# Minibinder variants against a HicB family protein

The target is a protein of a HicB family toxin-antitoxin system from Mycobacteriales, possibly a single domain of it. The binding site spans strands, a helix and neighbouring loops, and mixes hydrophobic and charged side chains.

Target sequence: MNKTYEVRVTRDGRWWMVRIPELDELTQARRIGEVPRMAREAVALHLGVPVDRVAVEVTIEVADLPVSELIRAVLEHRSRAEELAKQALAESKSLARELASRDVPMRDIGEMLHLSHQRVHQLVEK

The binder has 63 residues and meets this site with two helices.

Starting sequence: SKAEELLKAAKIVNKLQKEVLEIRSKDKGENAEEIEKESEKLFIILNKLKRKLFAQAFKEAAQ

This is the structural model for those sequences.
């Protein structure tokens, strides 16, 4: 099992400053997406091991904002919204099929479910 | 050994690189913008050298 090193990332001017406090290592990145690579390389060099054996956990701090917590909340809410949309689709499909089996016209099903006539056809077809 | 010498060189380059970053972060004077620009160039060059030395050290260790 590989140890995971904590990485603290802060904004300094146009740069992301990348610190690994346990090793007293410092590097930088231009874009936030480069941070994991820069951190892993710094740790790998410090330890004298290949980069692919290094794991990092990145914490981002921008001024006094709890950025990691805010990002987690945004992603969690987005995931919940996606789940609810999937559930609503499944319920719409089930109901559209039940109504169609009772000879309700596709146009009327669409008006009842607030879906286009074409969309109702897609949901009812196998 | 060659591998140990290359790794030592890579660590020396890494230490210089950290000093460059510390100088940049401390200097807020009238030349701060020029120092930041030149420090960025130097960081990039040092990083390329560091990566090559590190990669070569592992190649030598495997032989």
């Amino acid at each position: 099992m590989n140890k995971t090193y904590e990485v603290r990332v802060t904004r300094d001017g146009r740069w992301w400053m990348v610190r690994i406090p346990e090793l007293d290592e410092l590097t930088q990145a231009r874009r936030i997406g480069e941070v994991p690579r820069m951190a892993r390389e710094a740790v790998a060099l410090h330890l004298g091991v290949p980069v692919d054996r290094v794991a990092v956990e990145v914490t981002i701090e921008v001024a006094d904002l709890p950025v990691s917590e805010l990002i987690r909340a945004v992603l969690e809410h987005r995931s919940r919204a996606e789940e609810l949309a999937k559930q609503a689709l499944a319920e719409s499909k089930s109901l559209a099929r039940e109504l169609a089996s009772r000879d309700v016209p596709m146009r009327d099903i669409g008006e009842m479910l607030h879906l286009s006539h074409q969309r109702v056809h897609q949901l009812v077809e196998k | 050994s060659k591998a140990e010498e290359l790794l030592k060189a890579a660590k020396i380059v890494n230490k210089l690189q950290k000093e460059v970053l510390e100088i940049r972060s401390k200097d807020k004077g009238e030349n701060a913008e020029e120092i930041e620009k030149e420090s960025e160039k130097l960081f990039i060059i040092l990083n390329k050298l560091k990566r090559k030395l590190f990669a070569q050290a592992f190649k030598e260790a495997a032989q």

All structures and binding effects described here are predicted by computation, and none has been measured. Each design is made from, and compared with, the baseline, meaning the best design up to that point. Substitutions are always in the binder, and target residues are identified as such.

Design 1. With p.Lys11Gln, predicted binding is essentially unchanged. Lys11, in helix 1, rests against target Leu45. Glutamine keeps that contact and adds a hydrogen bond to the leucine's backbone, without evident benefit. The starting sequence remains the baseline.

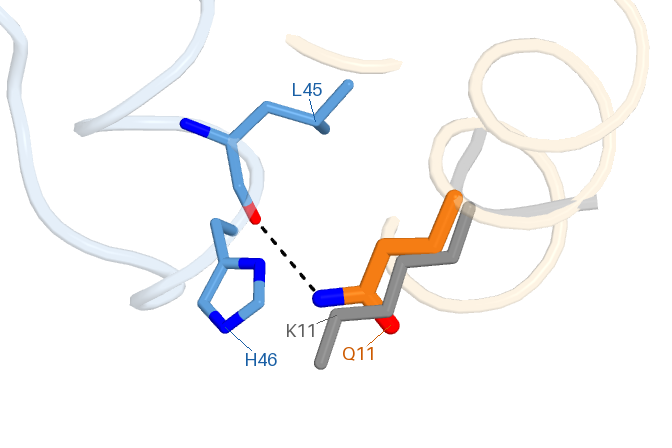
The p.Lys11Gln site with target Leu45 and His46, showing the old side chain in gray, the new one in orange and target residues in blue. The close-ups each come from a single predicted structure, whose polar contacts are dashed; the text follows the consensus of the predictions, so the two can differ.

Design 2. Predicted affinity increases greatly with p.Ser25Met. Ser25, in helix 1, has no stable partner, whereas methionine reaches Met17 on a target strand, probably burying hydrophobic surface that serine cannot cover. Nearby, binder Lys28 gains a salt bridge to target Asp12, and binder Lys18 switches its bridge from target Glu25 to target Asp24. This becomes the baseline.

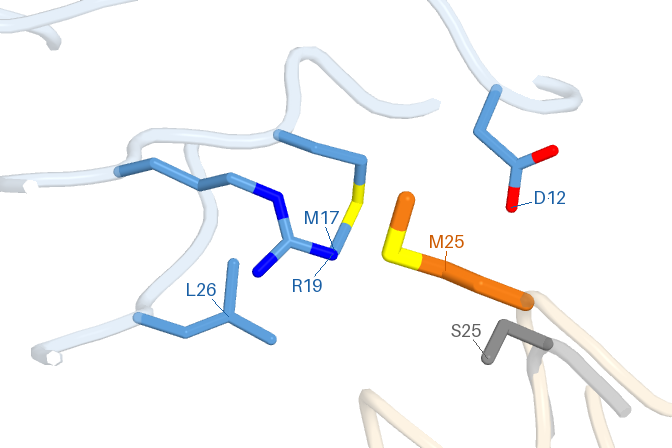
The p.Ser25Met site with target Asp12, Met17, Arg19 and Leu26.

Design 3. The combination p.Ala10Phe/p.Lys18Arg/p.Asn47Ile strongly underperforms in silico. In the baseline, Lys18 bonds to the backbone and side chain of target Asp24, while Ala10 and Asn47 only graze target Leu45 and Met38, respectively. The variant cannot be placed reliably on the target, so contacts cannot identify the cause.

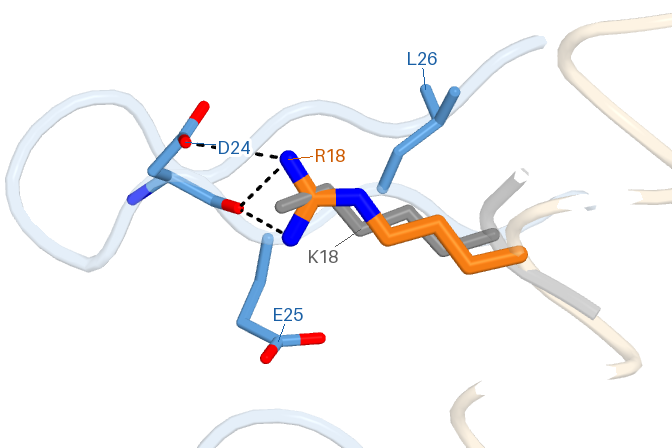
The p.Lys18Arg site with target Asp24, Glu25 and Leu26.

Design 4. Predicted binding is reduced by p.Leu21Val. Leu21, in helix 1, lies across target Met17, Leu26, Thr27 and Gln28. Valine retains only target Leu26 and Gln28, suggesting that the shorter side chain covers these strands less well.

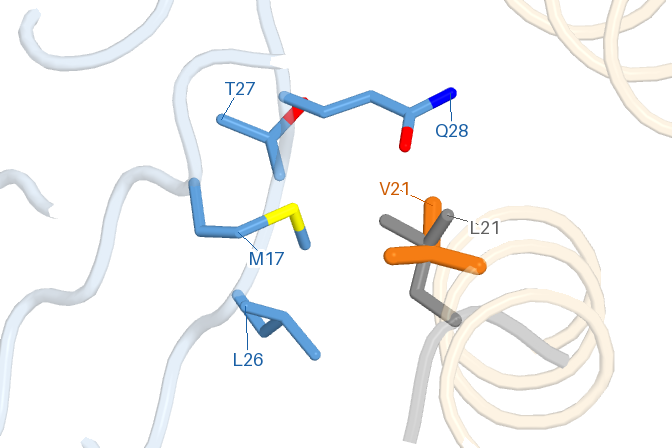
The p.Leu21Val site with target Met17, Leu26, Thr27 and Gln28.

Design 5. The p.Met25Lys variant is predicted to bind far more weakly. It yields no trustworthy model of the complex. A charged amine is plausibly a poor replacement for the nonpolar methionine that sits against target Met17.

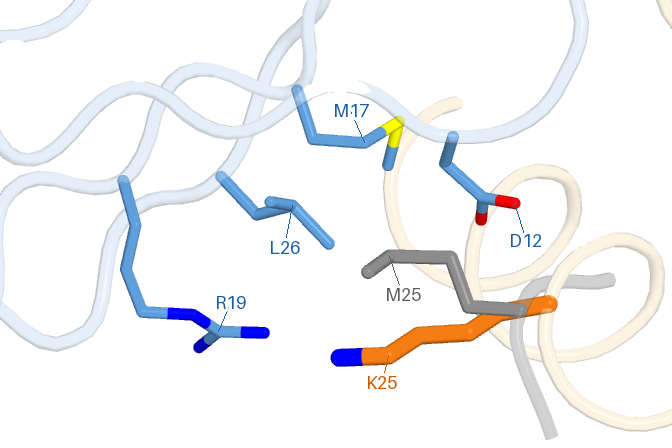
The p.Met25Lys site with target Asp12, Met17, Arg19 and Leu26.

Design 6. Predicted affinity decreases sharply with p.Lys11Gln/p.Arg24Ala/p.Phe54Tyr. Ala24 loses the arginine's hydrogen bond to target Gln28. Gln11 bonds to the backbone of target Leu45, and Tyr54, in helix 2, leaves target Ala44 and bonds to the backbone of target Val49 and Val51. These new bonds apparently fail to compensate, though the loss cannot be assigned to one substitution.

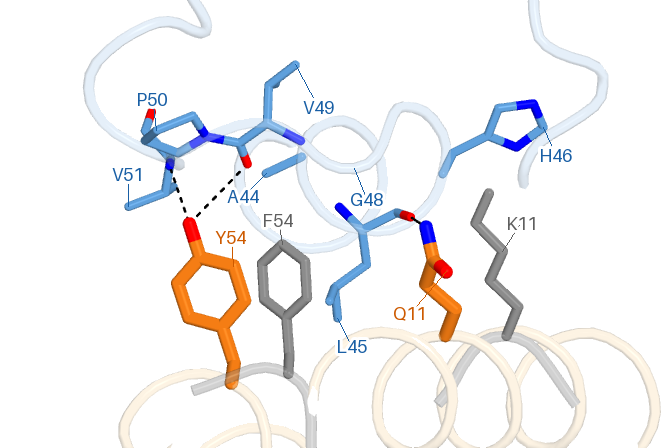
The p.Phe54Tyr and p.Lys11Gln sites with target residues including Ala44, Leu45, Val49 and Val51.

Design 7. The p.Ala10Val variant underperforms in silico. Valine turns a glancing contact between helix 1 and target Leu45 into closer packing. However, binder Lys11 loses that leucine, and binder Phe43 loses target Gln28 and Met38. The added bulk may shift how the binder sits.

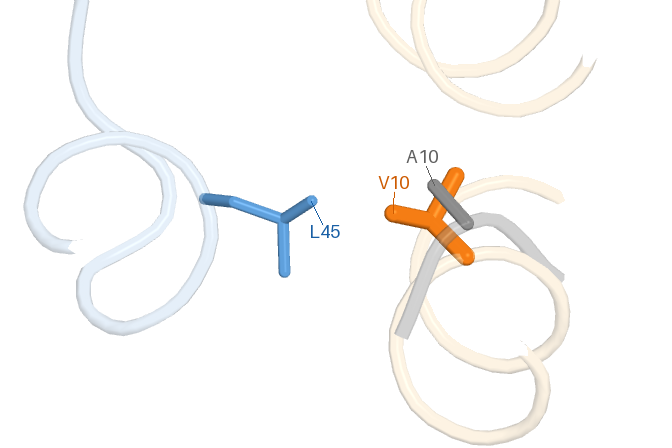
The p.Ala10Val site with target Leu45.

Design 8. With p.Phe58Met, predicted binding is improved. Phe58, near the end of helix 2, touches Val49 and Pro50 in a target loop. Methionine keeps both and also reaches target Gly48, perhaps because a flexible chain follows the loop better than a rigid ring. The baseline now carries Met25 and Met58.

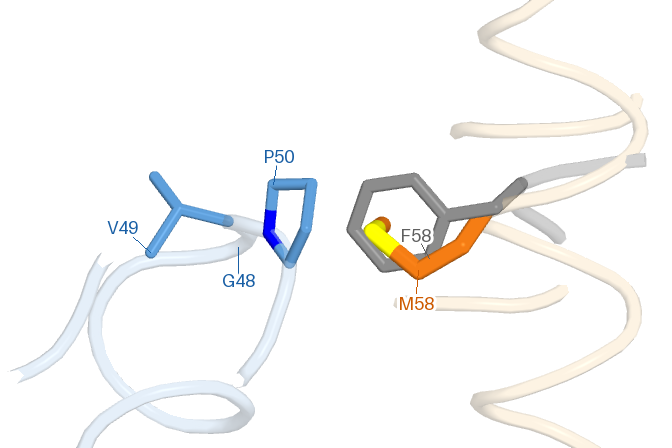
The p.Phe58Met site with target Gly48, Val49 and Pro50.

Design 9. The combination p.Lys11Gln/p.Asn14Tyr/p.Leu21Val is predicted to bind more tightly. Tyr14, in helix 1, preserves the asparagine's hydrogen bond to target Glu25 and its contact with target Leu45, and adds packing against target Glu25 and Ala42. Gln11 bonds to the backbone of target Leu45, Val21 gives up target Met17 and Thr27, and binder Lys50 gains a salt bridge to target Glu41. On earlier baselines, Gln11 alone is neutral and Val21 alone is unfavorable, so a gain for the set need not mean that each member helps. All three enter the baseline.

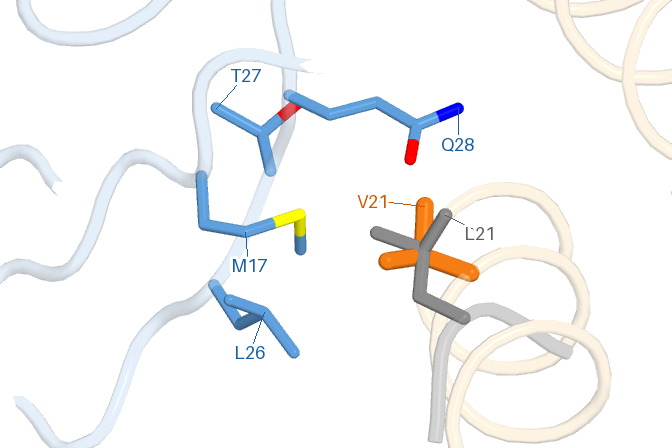
The p.Leu21Val site with target Met17, Leu26, Thr27 and Gln28.

Design 10. Predicted affinity decreases with p.Tyr14Ser. Serine only brushes target Glu25 and Leu45, losing the tyrosine's hydrogen bond and its contact with target Ala42. A hydroxyl alone seems insufficient without the ring's reach and packing surface.

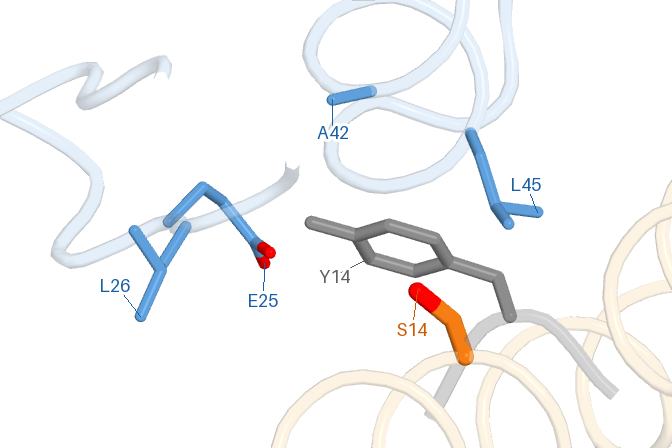
The p.Tyr14Ser site with target Glu25, Leu26, Ala42 and Leu45.

Design 11. Predicted binding is greatly reduced by p.Phe43Tyr/p.Asn47Val/p.Phe54Val, all in helix 2. Tyr43 trades target Met38 for target Trp15 and bonds to the backbone of target Gln28. Val47 scarcely reaches target Met38, and Val54 gives up close packing against target Ala44, Leu45 and Val51. Together they probably loosen the hold on the target's helical surface.

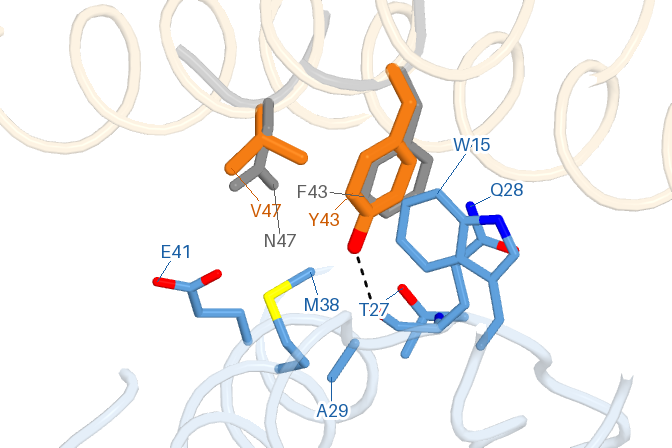
The p.Phe43Tyr and p.Asn47Val sites with target residues including Trp15, Gln28, Met38 and Glu41.

Design 12. The p.Arg24Asn variant is predicted to bind more weakly. Arg24, in helix 1, forms a salt bridge with target Asp12, lies against target Trp15 and hydrogen-bonds to target Gln28. Asparagine has only marginal contact with the latter two, suggesting that both length and positive charge matter.

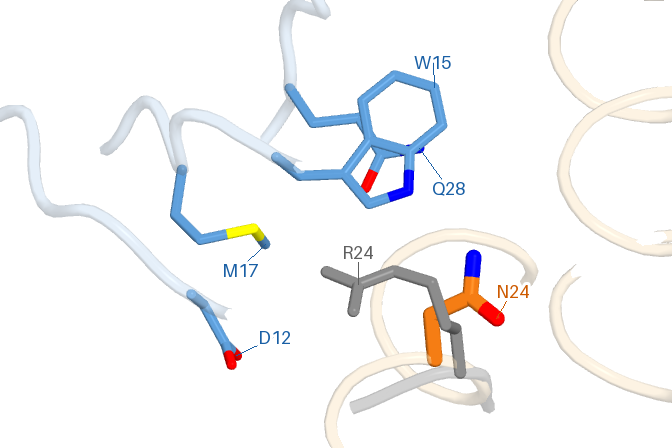
The p.Arg24Asn site with target Asp12, Trp15, Met17 and Gln28.

Design 13. On its own, p.Phe54Tyr leaves predicted binding about the same. Tyrosine stays against target Val51 and bonds to its backbone, but loses the phenylalanine's packing with target Ala44 and Leu45. The changes may roughly cancel. The baseline keeps Phe54.

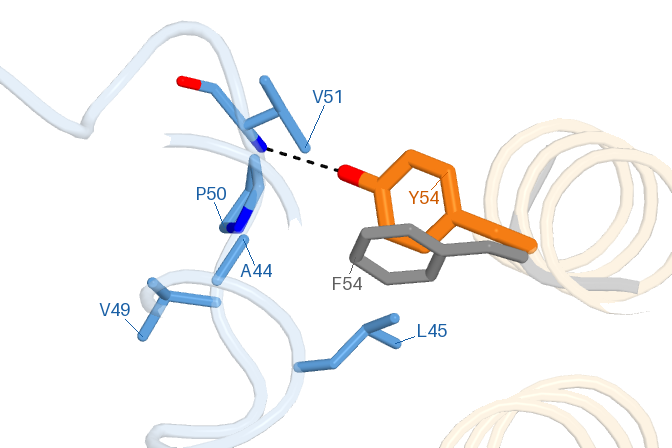
The p.Phe54Tyr site with target Ala44, Leu45, Val49, Pro50 and Val51.

Design 14. The combination p.Leu7Val/p.Glu22Arg/p.Asn47His underperforms in silico by a wide margin. In helix 1, Val7 loosens the leucine's contact with target Gly48, and Arg22 finds no lasting partner where glutamate skims target Leu26. His47 still meets target Met38. Binder Lys18 loses its bond to the backbone of target Asp24, and binder Lys50 its bridge to target Glu41. The individual effects remain unresolved.

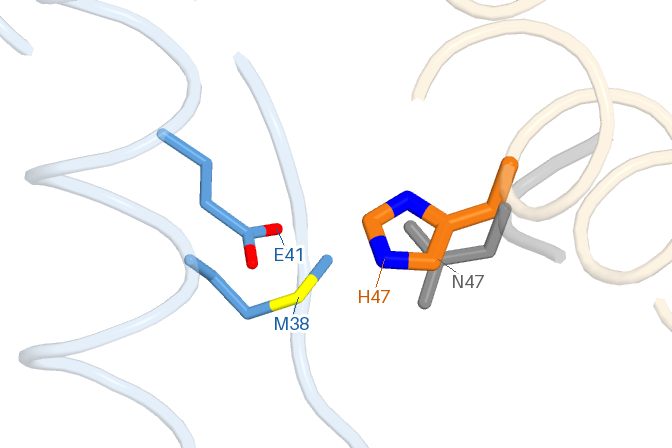
The p.Asn47His site with target Met38 and Glu41.

Design 15. With p.Arg51Lys, predicted affinity decreases steeply. At this helix 2 position, both side chains form a salt bridge with target Glu41 and lie near the like charge of target Arg37, but only arginine packs against them. Its broad, flat guanidinium group may provide a fit that charge alone cannot. Binder Lys50 also loses its bridge to target Glu41.

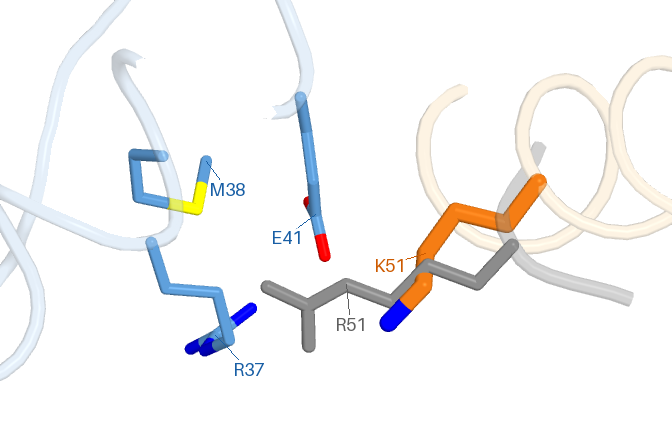
The p.Arg51Lys site with target Arg37, Met38 and Glu41.

Design 16. The p.Arg24Leu/p.Glu36Lys/p.Phe43Arg variant is predicted to bind much more weakly. In the baseline, Arg24 engages target Asp12, Trp15 and Gln28, binder Glu36 in helix 2 hydrogen-bonds to target Trp15, and binder Phe43 rests on target Gln28 and Met38. No dependable bound arrangement emerges for the variant. Added positive charge near target Arg14 and Arg30 could be unfavorable, but this is conjecture.

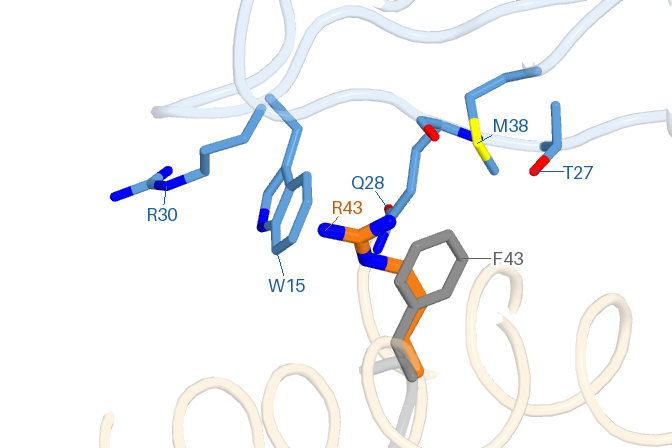
The p.Phe43Arg site, with the variant overlaid on the baseline's pose, beside target Trp15, Thr27, Gln28, Arg30 and Met38.

Design 17. Predicted binding is severely reduced by p.Phe43Asn. Where phenylalanine fits against target Gln28 and Met38, asparagine makes only faint contact with target Trp15 and Gln28. A small polar side chain probably cannot fill this space between the target's strand and helix.

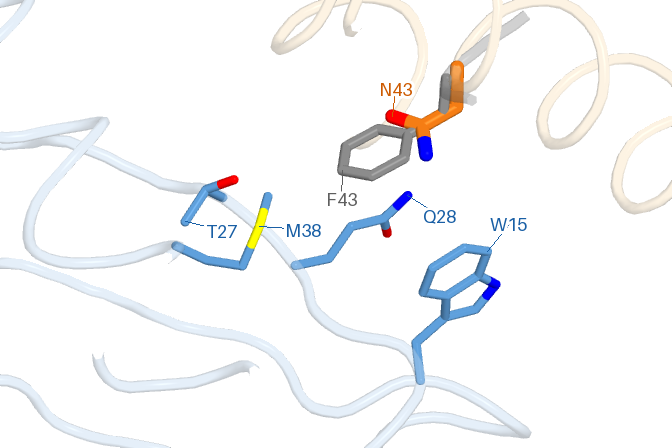
The p.Phe43Asn site with target Trp15, Thr27, Gln28 and Met38.

The best design overall is design 9, which carries p.Lys11Gln/p.Asn14Tyr/p.Leu21Val/p.Ser25Met/p.Phe58Met. It far outperforms the starting sequence in silico, and its interface is modelled with confidence.

Final sequence: SKAEELLKAAQIVYKLQKEVVEIRMKDKGENAEEIEKESEKLFIILNKLKRKLFAQAMKEAAQ

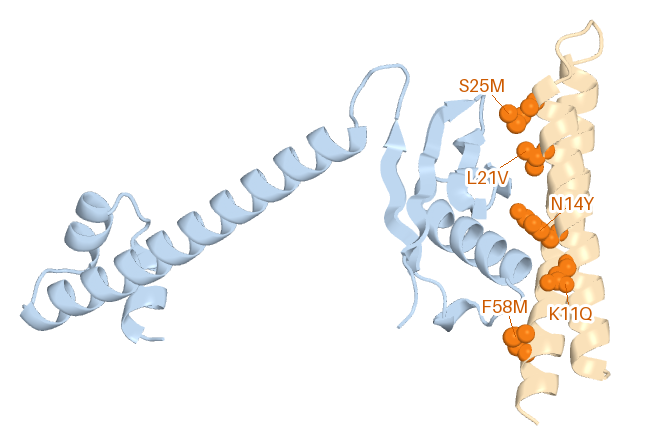
The whole final complex, with the target in pale blue, the binder in pale orange and side chains that differ from the start as orange spheres.

Along the target's strands, the predictions favor long or hydrophobic side chains from helix 1: Met25 against target Met17, and Arg24 reaching target Asp12, Trp15 and Gln28. At binder position 21, leucine is preferred in the direct comparison, although the final design carries valine. Binder position 14 suits tyrosine, which both hydrogen-bonds to target Glu25 and covers target Ala42 and Leu45.

On helix 2, the predictions favor Phe43 between target Gln28 and Met38, Arg51 against target Arg37 and Glu41, phenylalanine or tyrosine at position 54, and methionine at position 58 beside the target loop. They argue against short polar side chains at binder positions 14, 24, 25 and 43, lysine at 25 or 51, and valine in place of Ala10. Extra hydrogen bonds to the target backbone from positions 11 and 54 bring no clear predicted gain by themselves, so preserving close side-chain packing appears to be the higher priority.